# Antibody recognition of LYR motif-containing protein 2

Target, LYR motif-containing protein 2 from Pyroglyphidae: MSRRRLQDNTLSLFHFIRRQRTLSLYRQFFRLIQKIDNKQQRMEIRNWIREEFYNMKHITDKELIDMNLTRGNNALKELENFLRQSHAFKD

Starting antibody Fv, numbered sequentially along each chain: VH: EVQLQQSGAELVKPGASVKLSCTASGFTFTFSSMHWVKQRPEQGLEWIGRIRLITGSTKYDPKFQGKATITADTSSNSAYLQLSSLTSEDTAVYYCSRYTTFSGGDYWGQGTLVTVSA VL: DIQMTQSPSSLSASLGGKVTITCKASQDIDEFLAWYQHKPGKGPRLLIHYAKNLQPGIPSRFSGSGSGRDYSFSISNLEPEDIATYYCLQSDNGWTFGGGTKLEIK

Predicted starting complex, target first:
């Protein structure tokens, strides 16, 4: 197997693993927004999240993918903290 | 509280380029976007495009493809609008707007006047 | 791309009266519609988001309604400070402003 073919297989595995992590992050956001009591806030955040993850699936640069996954996890924590402090969750 | 401060008025020649800035101060929620809006004299509001601060991804109105370039620097809480190949049609007030669904709506800058004159 | 048709382009009304402005989208925008007030020398001011949700600090004489492609905005009990240009904005896919409605008090 040539050096180029081995690198291609590694990039394919990289993208597969990152796709699974992206889907897991999307599901975590979705579960979080379902806890929001106000319907209008829930729908607006859902639309934002859907569009953002659609844009992420078109990114192929490895460093940008990893950066976006890190930023996404931090944004999930920030959103949850904000919702808790604002009492937006269902009882 | 978020406040948006835009760069000062610009007087530029046709064919040149200009780069406008918009800096947020106060609390920033990275899960937000920065939008740019144009208003020519006695005309309506036109959306130029936006940048998602999390990923740097952009979206433009087709009328501004090739004319406008939106960038951001999250470390300085700033977004930029670059306009190229300026013509008299680019004479307008340019607004930046930061939108987030949980801060009670949106925030707008004061506007930057760009005048393209020979 | 989503087009927004706003009517009328201008209005003249009496103090204490009521006006209604409409916006029609070229496709269903799922209530992702906002109403803005714009006065010269200032940035636009959000009045209503998600079709009918009044922003904090905005008087209840402002109201919005609609769904699908058809939306309306009303101001009752008109006051002198309501002289402005009003815009709808769709935010379902990118942003599109309506053409605007200039309101004058006669």
């Amino acid at each position: 197997m040539s050096r180029r073919r081995l690198q291609d297989n590694t990039l394919s595995l990289f993208h597969f693993i990152r796709r699974q992590r992206t889907l897991s992050l999307y599901r975590q956001f979705f579960r979080l927004i379902q806890k929001i009591d106000n319907k209008q806030q829930r729908m607006e955040i859902r639309n934002w999240i859907r569009e953002e993850f659609y844009n992420m699936k078109h990114i192929t640069d490895k460093e940008l993918i990893d950066m976006n996954l890190t930023r996404g996890n931090n944004a999930l924590k920030e959103l949850e903290n904000f919702l808790r402090q604002s009492h937006a969750f269902k009882d | 509280e978020v406040q948006l401060q835009q760069s000062g008025a610009e007087l530029v020649k046709p064919g040149a380029s200009v780069k406008l800035s918009c800096t947020a101060s106060g609390f920033t929620f990275t899960f937000s976007s920065m939008h740019w809006v144009k208003q020519r004299p006695e005309q309506g509001l036109e959306w130029i495009g936006r940048i998602r601060l999390i990923t740097g991804s952009t979206k433009y109105d087709p009328k501004f493809q090739g004319k406008a370039t939106i960038t951001a620097d999250t470390s300085s809480n700033s977004a930029y609008l670059q306009l190229s190949s300026l013509t008299s049609e680019d004479t307008a007030v340019y607004y930046c707007s930061r939108y987030t669904t949980f801060s009670g709506g949106d925030y707008w800058g004061q506007g930057t006047l760009v005048t393209v004159s020979a | 791309d989503i087009q927004m048709t706003q009517s009328p382009s201008s209005l003249s009304a009496s103090l204490g009266g009521k006006v209604t402005i409409t916006c029609k989208a070229s496709q269903d925008i799922d209530e992702f519609l906002a109403w803005y007030q714009h006065k010269p020398g200032k940035g636009p001011r959000l009045l209503i988001h998600y079709a009918k949700n009044l922003q904090p600090g905005i008087p209840s004489r402002f109201s919005g309604s609609g769904s699908g492609r058809d939306y309306s905005f009303s101001i009752s009990n008109l006051e002198p400070e309501d002289i402005a240009t009003y815009y709808c904005l769709q935010s379902d896919n990118g942003w599109t402003f309506g053409g605007g409605t200039k309101l004058e008090i006669k």

All structures and binding effects here are computed, and none has been tested by experiment.

## Heavy-chain Phe31Thr

Phe31, in CDR-H1, rests against target Trp48. With threonine in its place, predicted binding goes down. The mutant cannot be reliably positioned on the target, and the small, polar side chain probably offers too little hydrophobic surface.

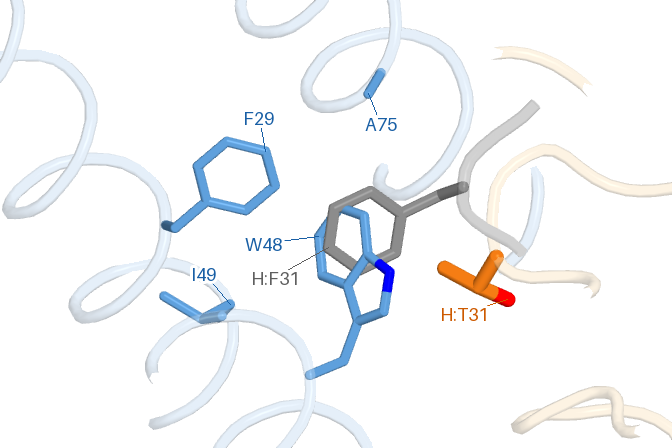
Heavy-chain Phe31Thr, with the old side chain gray, the new one orange and target Phe29, Trp48, Ile49 and Ala75 blue. Each close-up shows one of several predicted models, with close polar atoms joined by dashes; the text follows the consensus of the predictions, so the two can differ.

## Heavy-chain Ser33Ile/light-chain Asn53Phe

Ser33 in CDR-H1 also touches target Trp48, while Asn53 in CDR-L2 grazes target Gln40. According to the model, the pair probably impairs recognition. No dependable binding geometry emerges. Both changes add bulk and remove polarity, and neither can be blamed alone.

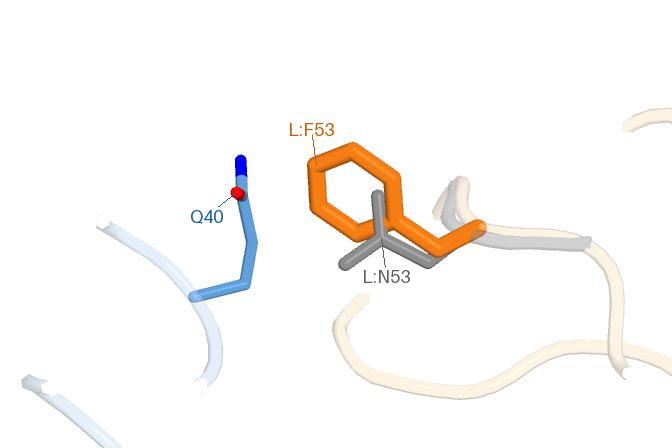
Light-chain Asn53Phe near target Gln40, overlaid on the earlier pose.

## Heavy-chain Ile54Arg/Thr101Arg

Ile54 in CDR-H2 brushes target Trp48 and Ala75, and Thr101 in CDR-H3 lies against target Glu44. This mutant is expected to bind less strongly than the running best. Its placement is uncertain, but either long, charged side chain may be hard to accommodate.

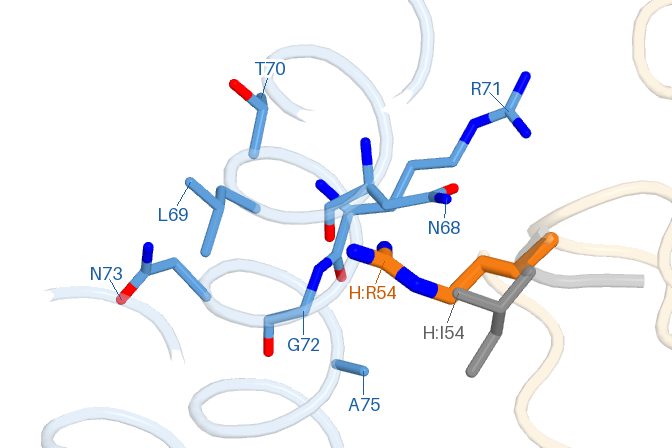
Heavy-chain Ile54Arg, overlaid on the earlier pose beside target Asn68, Arg71, Gly72 and Ala75.

## Heavy-chain Arg52Lys

Arg52 in CDR-H2 leans on target Trp48 and forms salt bridges with target Glu51 and Glu52. With lysine, the modeled association is about as strong as in the running best. Lysine keeps both bridges and the packing, and hydrogen-bonds to the Trp48 backbone, so it appears to fill the same role. Arginine stays.

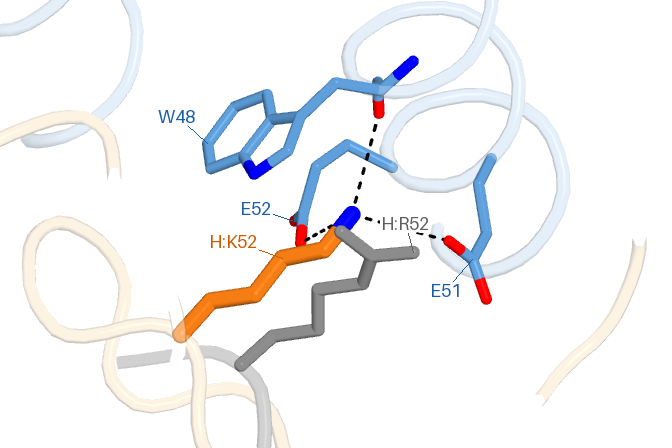
Heavy-chain Arg52Lys with target Trp48, Glu51 and Glu52.

## Heavy-chain Arg52Leu

Leucine removes the charge that pairs Arg52 with those two glutamates. The prediction: binding deteriorates relative to the running best. The model finds no settled arrangement, suggesting that the starting interface, at least, relies on these salt bridges.

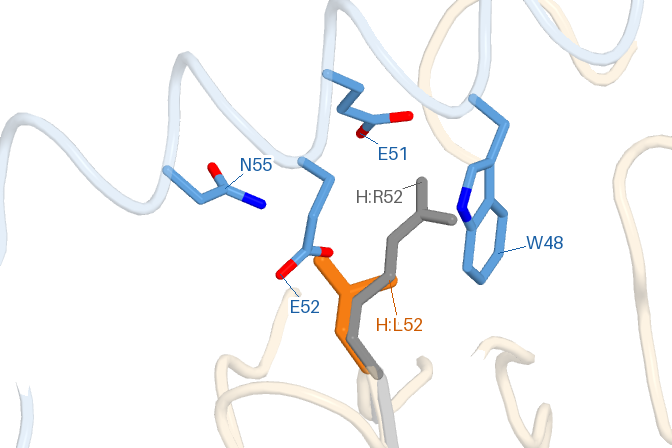
Heavy-chain Arg52Leu, overlaid on the earlier pose with target Trp48, Glu51, Glu52 and Asn55.

## Heavy-chain Phe29Tyr/Thr101Pro

Phe29 in CDR-H1 packs against target Glu78, and Thr101 against target Glu44. The binder bearing both changes is predicted to hold the target far better, and becomes the running best.

The antibody shifts position. Tyr29 only skims Glu78, while Pro101 touches target Glu44, Ile45 and Trp48. Heavy-chain Thr30 gains contact with target Ala75 and a backbone hydrogen bond to Glu78, and light-chain Phe32 reaches target Gln40. Heavy-chain Arg50 loses its salt bridge to target Glu51. Proline may stiffen the loop and present a compact nonpolar surface, though the credit belongs to the pair.

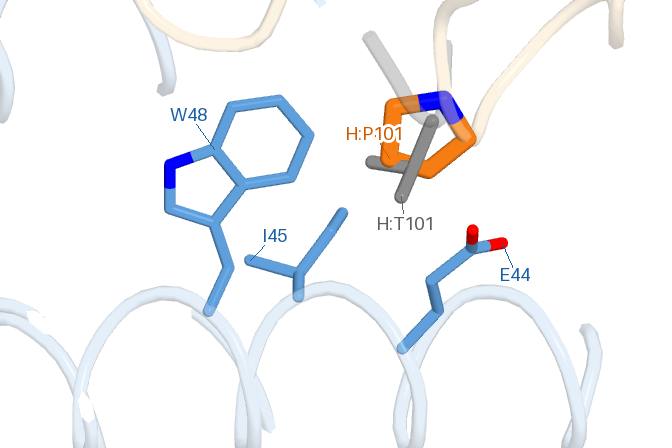
Heavy-chain Thr101Pro with target Glu44, Ile45 and Trp48.

## Heavy-chain Phe31Ile

Phe31 now contacts target Ile45, Trp48 and Ile49. If isoleucine replaces it, predicted binding goes up, and this mutant becomes the running best.

Ile31 packs against target Trp48 and Ala75. Heavy-chain Tyr29, Thr30 and Ser33 settle against target Glu78, Arg71 and Trp48, respectively, although Arg52 loses its bridge to target Glu52. A smaller side chain that remains hydrophobic, unlike threonine, may let the loop sit closer.

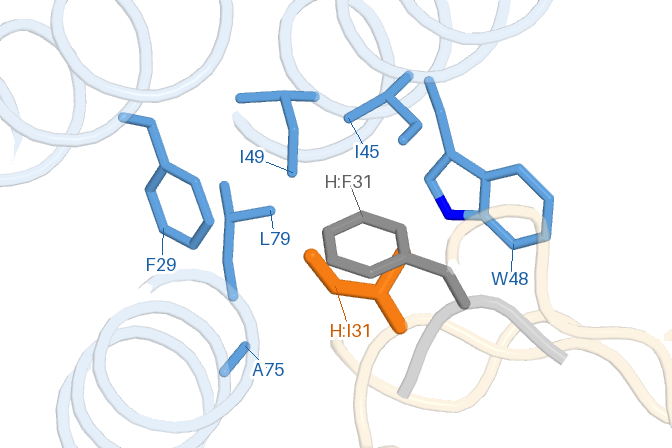
Heavy-chain Phe31Ile among target Ile45, Trp48, Ile49 and Ala75.

## Heavy-chain Arg52Asn

Arg52 still bridges to target Glu51 and lies along target Trp48 and Glu52. Asparagine here probably weakens recognition, the model indicates. It keeps the packing and hydrogen-bonds to Glu52, but cannot form a salt bridge. The antibody moves, and heavy-chain Thr30 loses target Arg71 and Ala75. New contacts elsewhere in CDR-H1 apparently do not compensate.

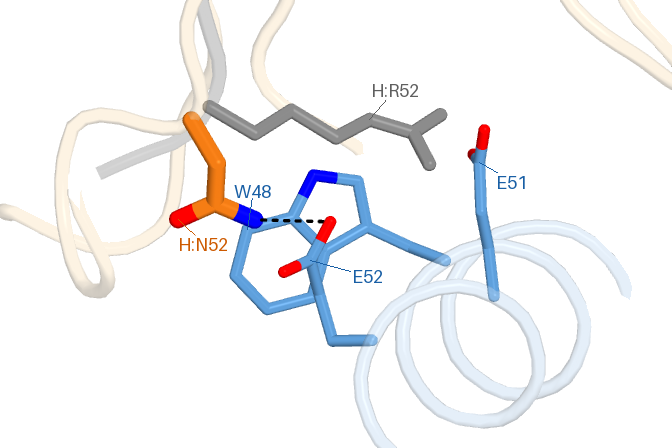
Heavy-chain Arg52Asn with target Trp48, Glu51 and Glu52.

## Heavy-chain Ile54Lys

Ile54 now hydrogen-bonds through its backbone to target Arg71. The lysine mutant is computed to bind far less strongly than the running best. The hydrogen bond survives, but heavy-chain Tyr29, Thr30 and Ile31 each lose a contact. A positive charge is plausibly unwelcome beside Arg71 and the nonpolar target residues nearby.

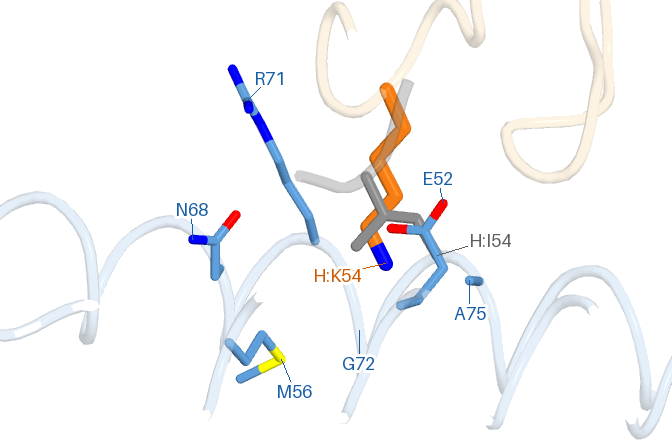
Heavy-chain Ile54Lys with target Glu52, Met56, Asn68, Arg71, Gly72 and Ala75.

## Heavy-chain Phe102Glu

Phe102 in CDR-H3 covers target Ile45, Leu79 and Phe82, and its backbone hydrogen-bonds to target Gln41. With glutamate, the predicted association is far weaker than in the running best. No reliable complex is obtained. Burying a carboxylate against this hydrophobic patch would probably cost hydration with little in return.

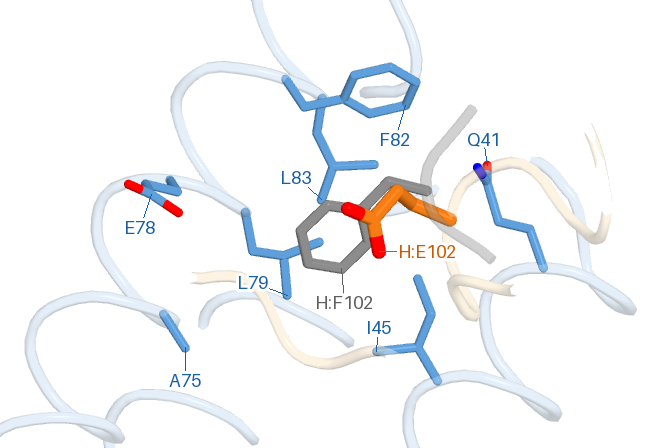
Heavy-chain Phe102Glu with target Gln41, Ile45, Leu79 and Phe82.

## Heavy-chain Ile54Trp

Tryptophan replaces Ile54, whose main contact is the backbone hydrogen bond to target Arg71. The modeled result: binding improves, making this mutant the running best.

Trp54 keeps that bond, adds another to the backbone of target Asn68, and packs against target Phe29, Glu52, Phe53, Met56, Arg71, Gly72 and Ala75. The broad, uncharged indole seems to fill a hollow that isoleucine leaves mostly empty and lysine suits poorly.

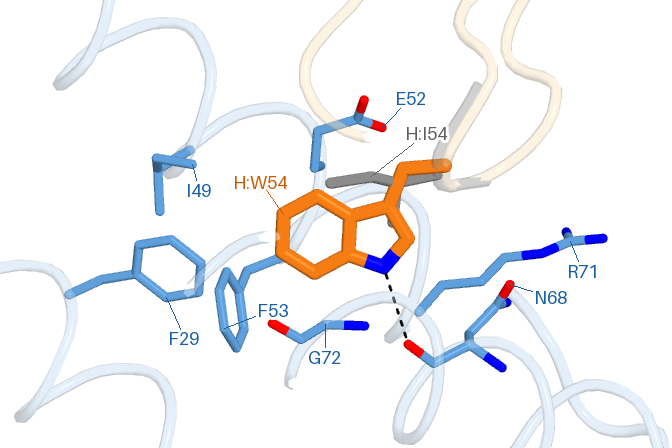
Heavy-chain Ile54Trp among target Phe29, Glu52, Phe53, Asn68, Arg71 and Gly72.

## Heavy-chain Leu53Arg

Leu53 in CDR-H2 makes only glancing contact with target Arg71. The binder bearing arginine is expected to adhere about as well as the running best. The contact stays marginal, which probably explains why a charge is tolerated so near position 54. Leucine is kept.

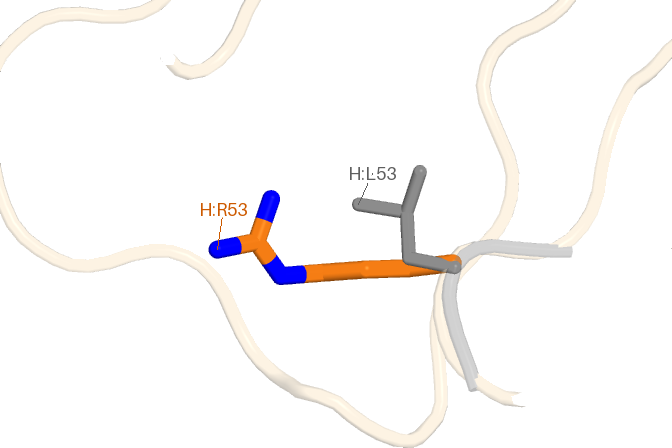
Heavy-chain Leu53Arg, with no target residue close enough to draw.

## Heavy-chain Thr30Ser

Thr30 in CDR-H1 touches target Arg71 and Ala75 and hydrogen-bonds to target Glu78 through both backbone and side chain. With serine, predicted binding stays roughly flat. The Arg71 contact goes and heavy-chain Trp54 gains target Ile49. Both hydrogen bonds remain, suggesting that the methyl group is dispensable. Threonine is retained.

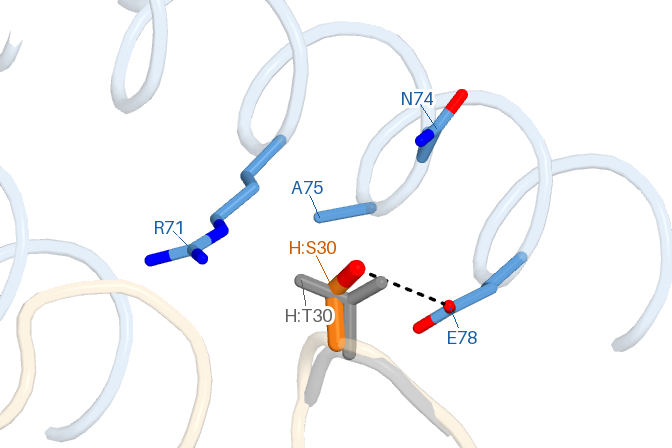
Heavy-chain Thr30Ser with target Arg71, Asn74, Ala75 and Glu78.

## Heavy-chain Arg52Leu/Phe102Val

Arg52 bridges to target Glu51, while Phe102 packs against target Ile45, Glu78, Leu79 and Phe82. In the model, the two changes probably leave recognition intact, and they are not carried forward.

Leu52 packs against target Trp48, Glu51 and Glu52, and heavy-chain Arg50 takes over the Glu51 salt bridge. Val102 keeps Leu79, Phe82 and the backbone bond to target Gln41, though a few contacts elsewhere are lost. The substitute bridge and the remodeled interface may explain why Leu52 is tolerated now, but the pairing leaves the individual effects unresolved.

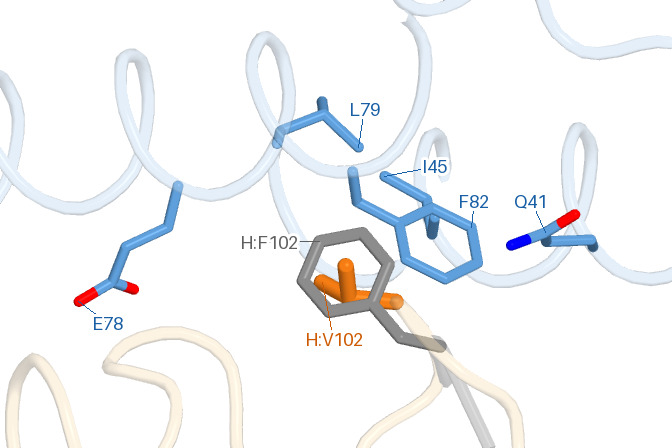
Heavy-chain Phe102Val with target Gln41, Ile45, Glu78, Leu79 and Phe82.

## Heavy-chain Thr28Lys

Thr28 in CDR-H1 scarcely reaches target Glu78. The lysine mutant is predicted to bind about as strongly as the running best. Lys28 remains peripheral and forms no salt bridge, so its charge seems to add little. It is not adopted.

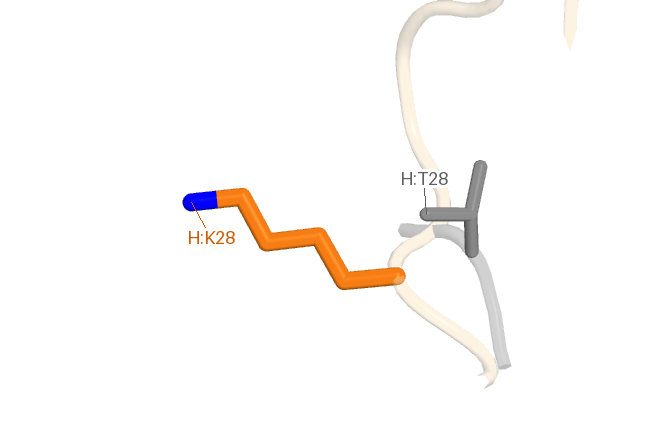
Heavy-chain Thr28Lys, with no target residue within drawing range.

## Heavy-chain Tyr29Leu

Tyr29 lies against target Glu78. With leucine, the computed association is about as strong as in the running best. Leu29 makes the same contact, implying that neither the ring nor the hydroxyl is essential. Tyrosine stays.

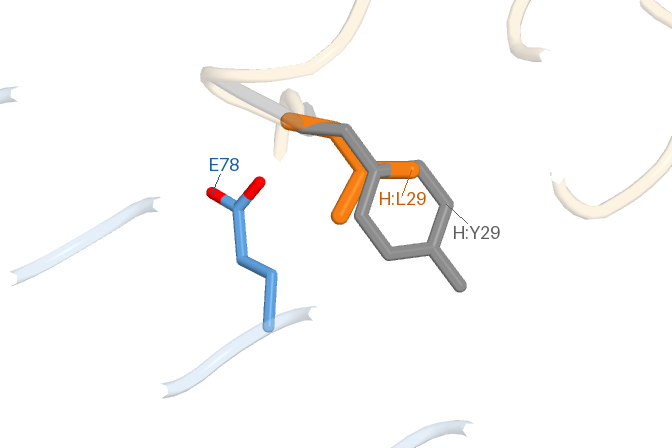
Heavy-chain Tyr29Leu beside target Glu78.

## Heavy-chain Pro101Arg/light-chain Glu31Ala

Pro101 packs against target Glu44, Ile45 and Trp48, with a backbone hydrogen bond to target Gln41. Glu31 in CDR-L1 touches target Gln40. The forecast: binding deteriorates sharply relative to the running best.

Arg101 keeps only Trp48, and Ala31 hardly reaches Gln40. Heavy-chain Ile31 also loses its backbone bond to target Glu78, and light-chain Phe32 loses target Met43. Arginine may disrupt the snug fit of CDR-H3, but the light-chain change could share responsibility.

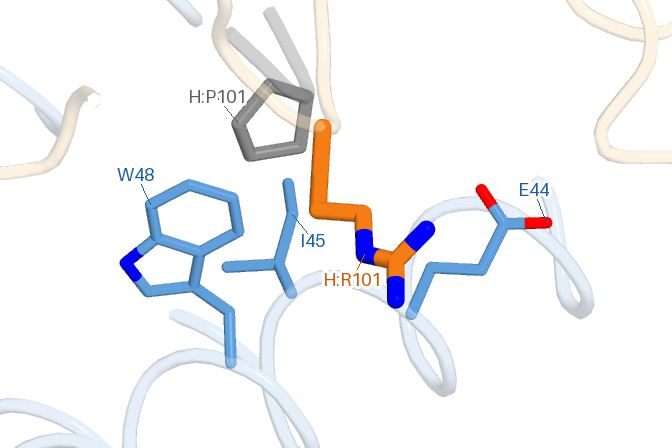
Heavy-chain Pro101Arg with target Glu44, Ile45 and Trp48.

## The final design and the target's preferences

The best design overall carries heavy-chain Phe29Tyr/Phe31Ile/Ile54Trp/Thr101Pro. It is predicted to bind far better than the starting antibody, with a confidently modeled interface.

Final sequence: VH: EVQLQQSGAELVKPGASVKLSCTASGFTYTISSMHWVKQRPEQGLEWIGRIRLWTGSTKYDPKFQGKATITADTSSNSAYLQLSSLTSEDTAVYYCSRYTPFSGGDYWGQGTLVTVSA VL: DIQMTQSPSSLSASLGGKVTITCKASQDIDEFLAWYQHKPGKGPRLLIHYAKNLQPGIPSRFSGSGSGRDYSFSISNLEPEDIATYYCLQSDNGWTFGGGTKLEIK

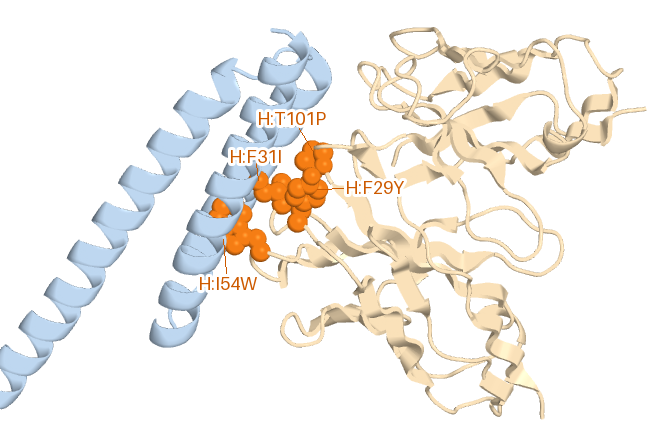
The final complex, with the target pale blue, the binder pale orange and the changed side chains as orange spheres.

The predictions favor nonpolar heavy-chain side chains fitted to the target's helices. These are tryptophan at 54 in the hollow by target Phe53, Met56 and Gly72, isoleucine at 31 against target Trp48 and Ala75, and a hydrophobic residue at 102 over target Leu79 and Phe82. Proline at 101 fits against target Ile45 and Trp48, although it is never tested alone.

Polar contacts surround this core. The models favor a hydroxyl at heavy-chain 30 for target Glu78, and a positive partner for target Glu51, usually arginine or lysine at heavy-chain 52. Heavy-chain Tyr99 and light-chain Tyr50 hydrogen-bond to target Glu44, but neither is varied. Heavy-chain positions 28, 29 and 53 tolerate the alternatives tried.

The predictions argue against a positive charge at heavy-chain 54, glutamate at 102, threonine at 31, and removing the charge at 52 without a replacement bridge. Arginine at 101 is also suspect, since both mutants containing it are predicted to bind more weakly.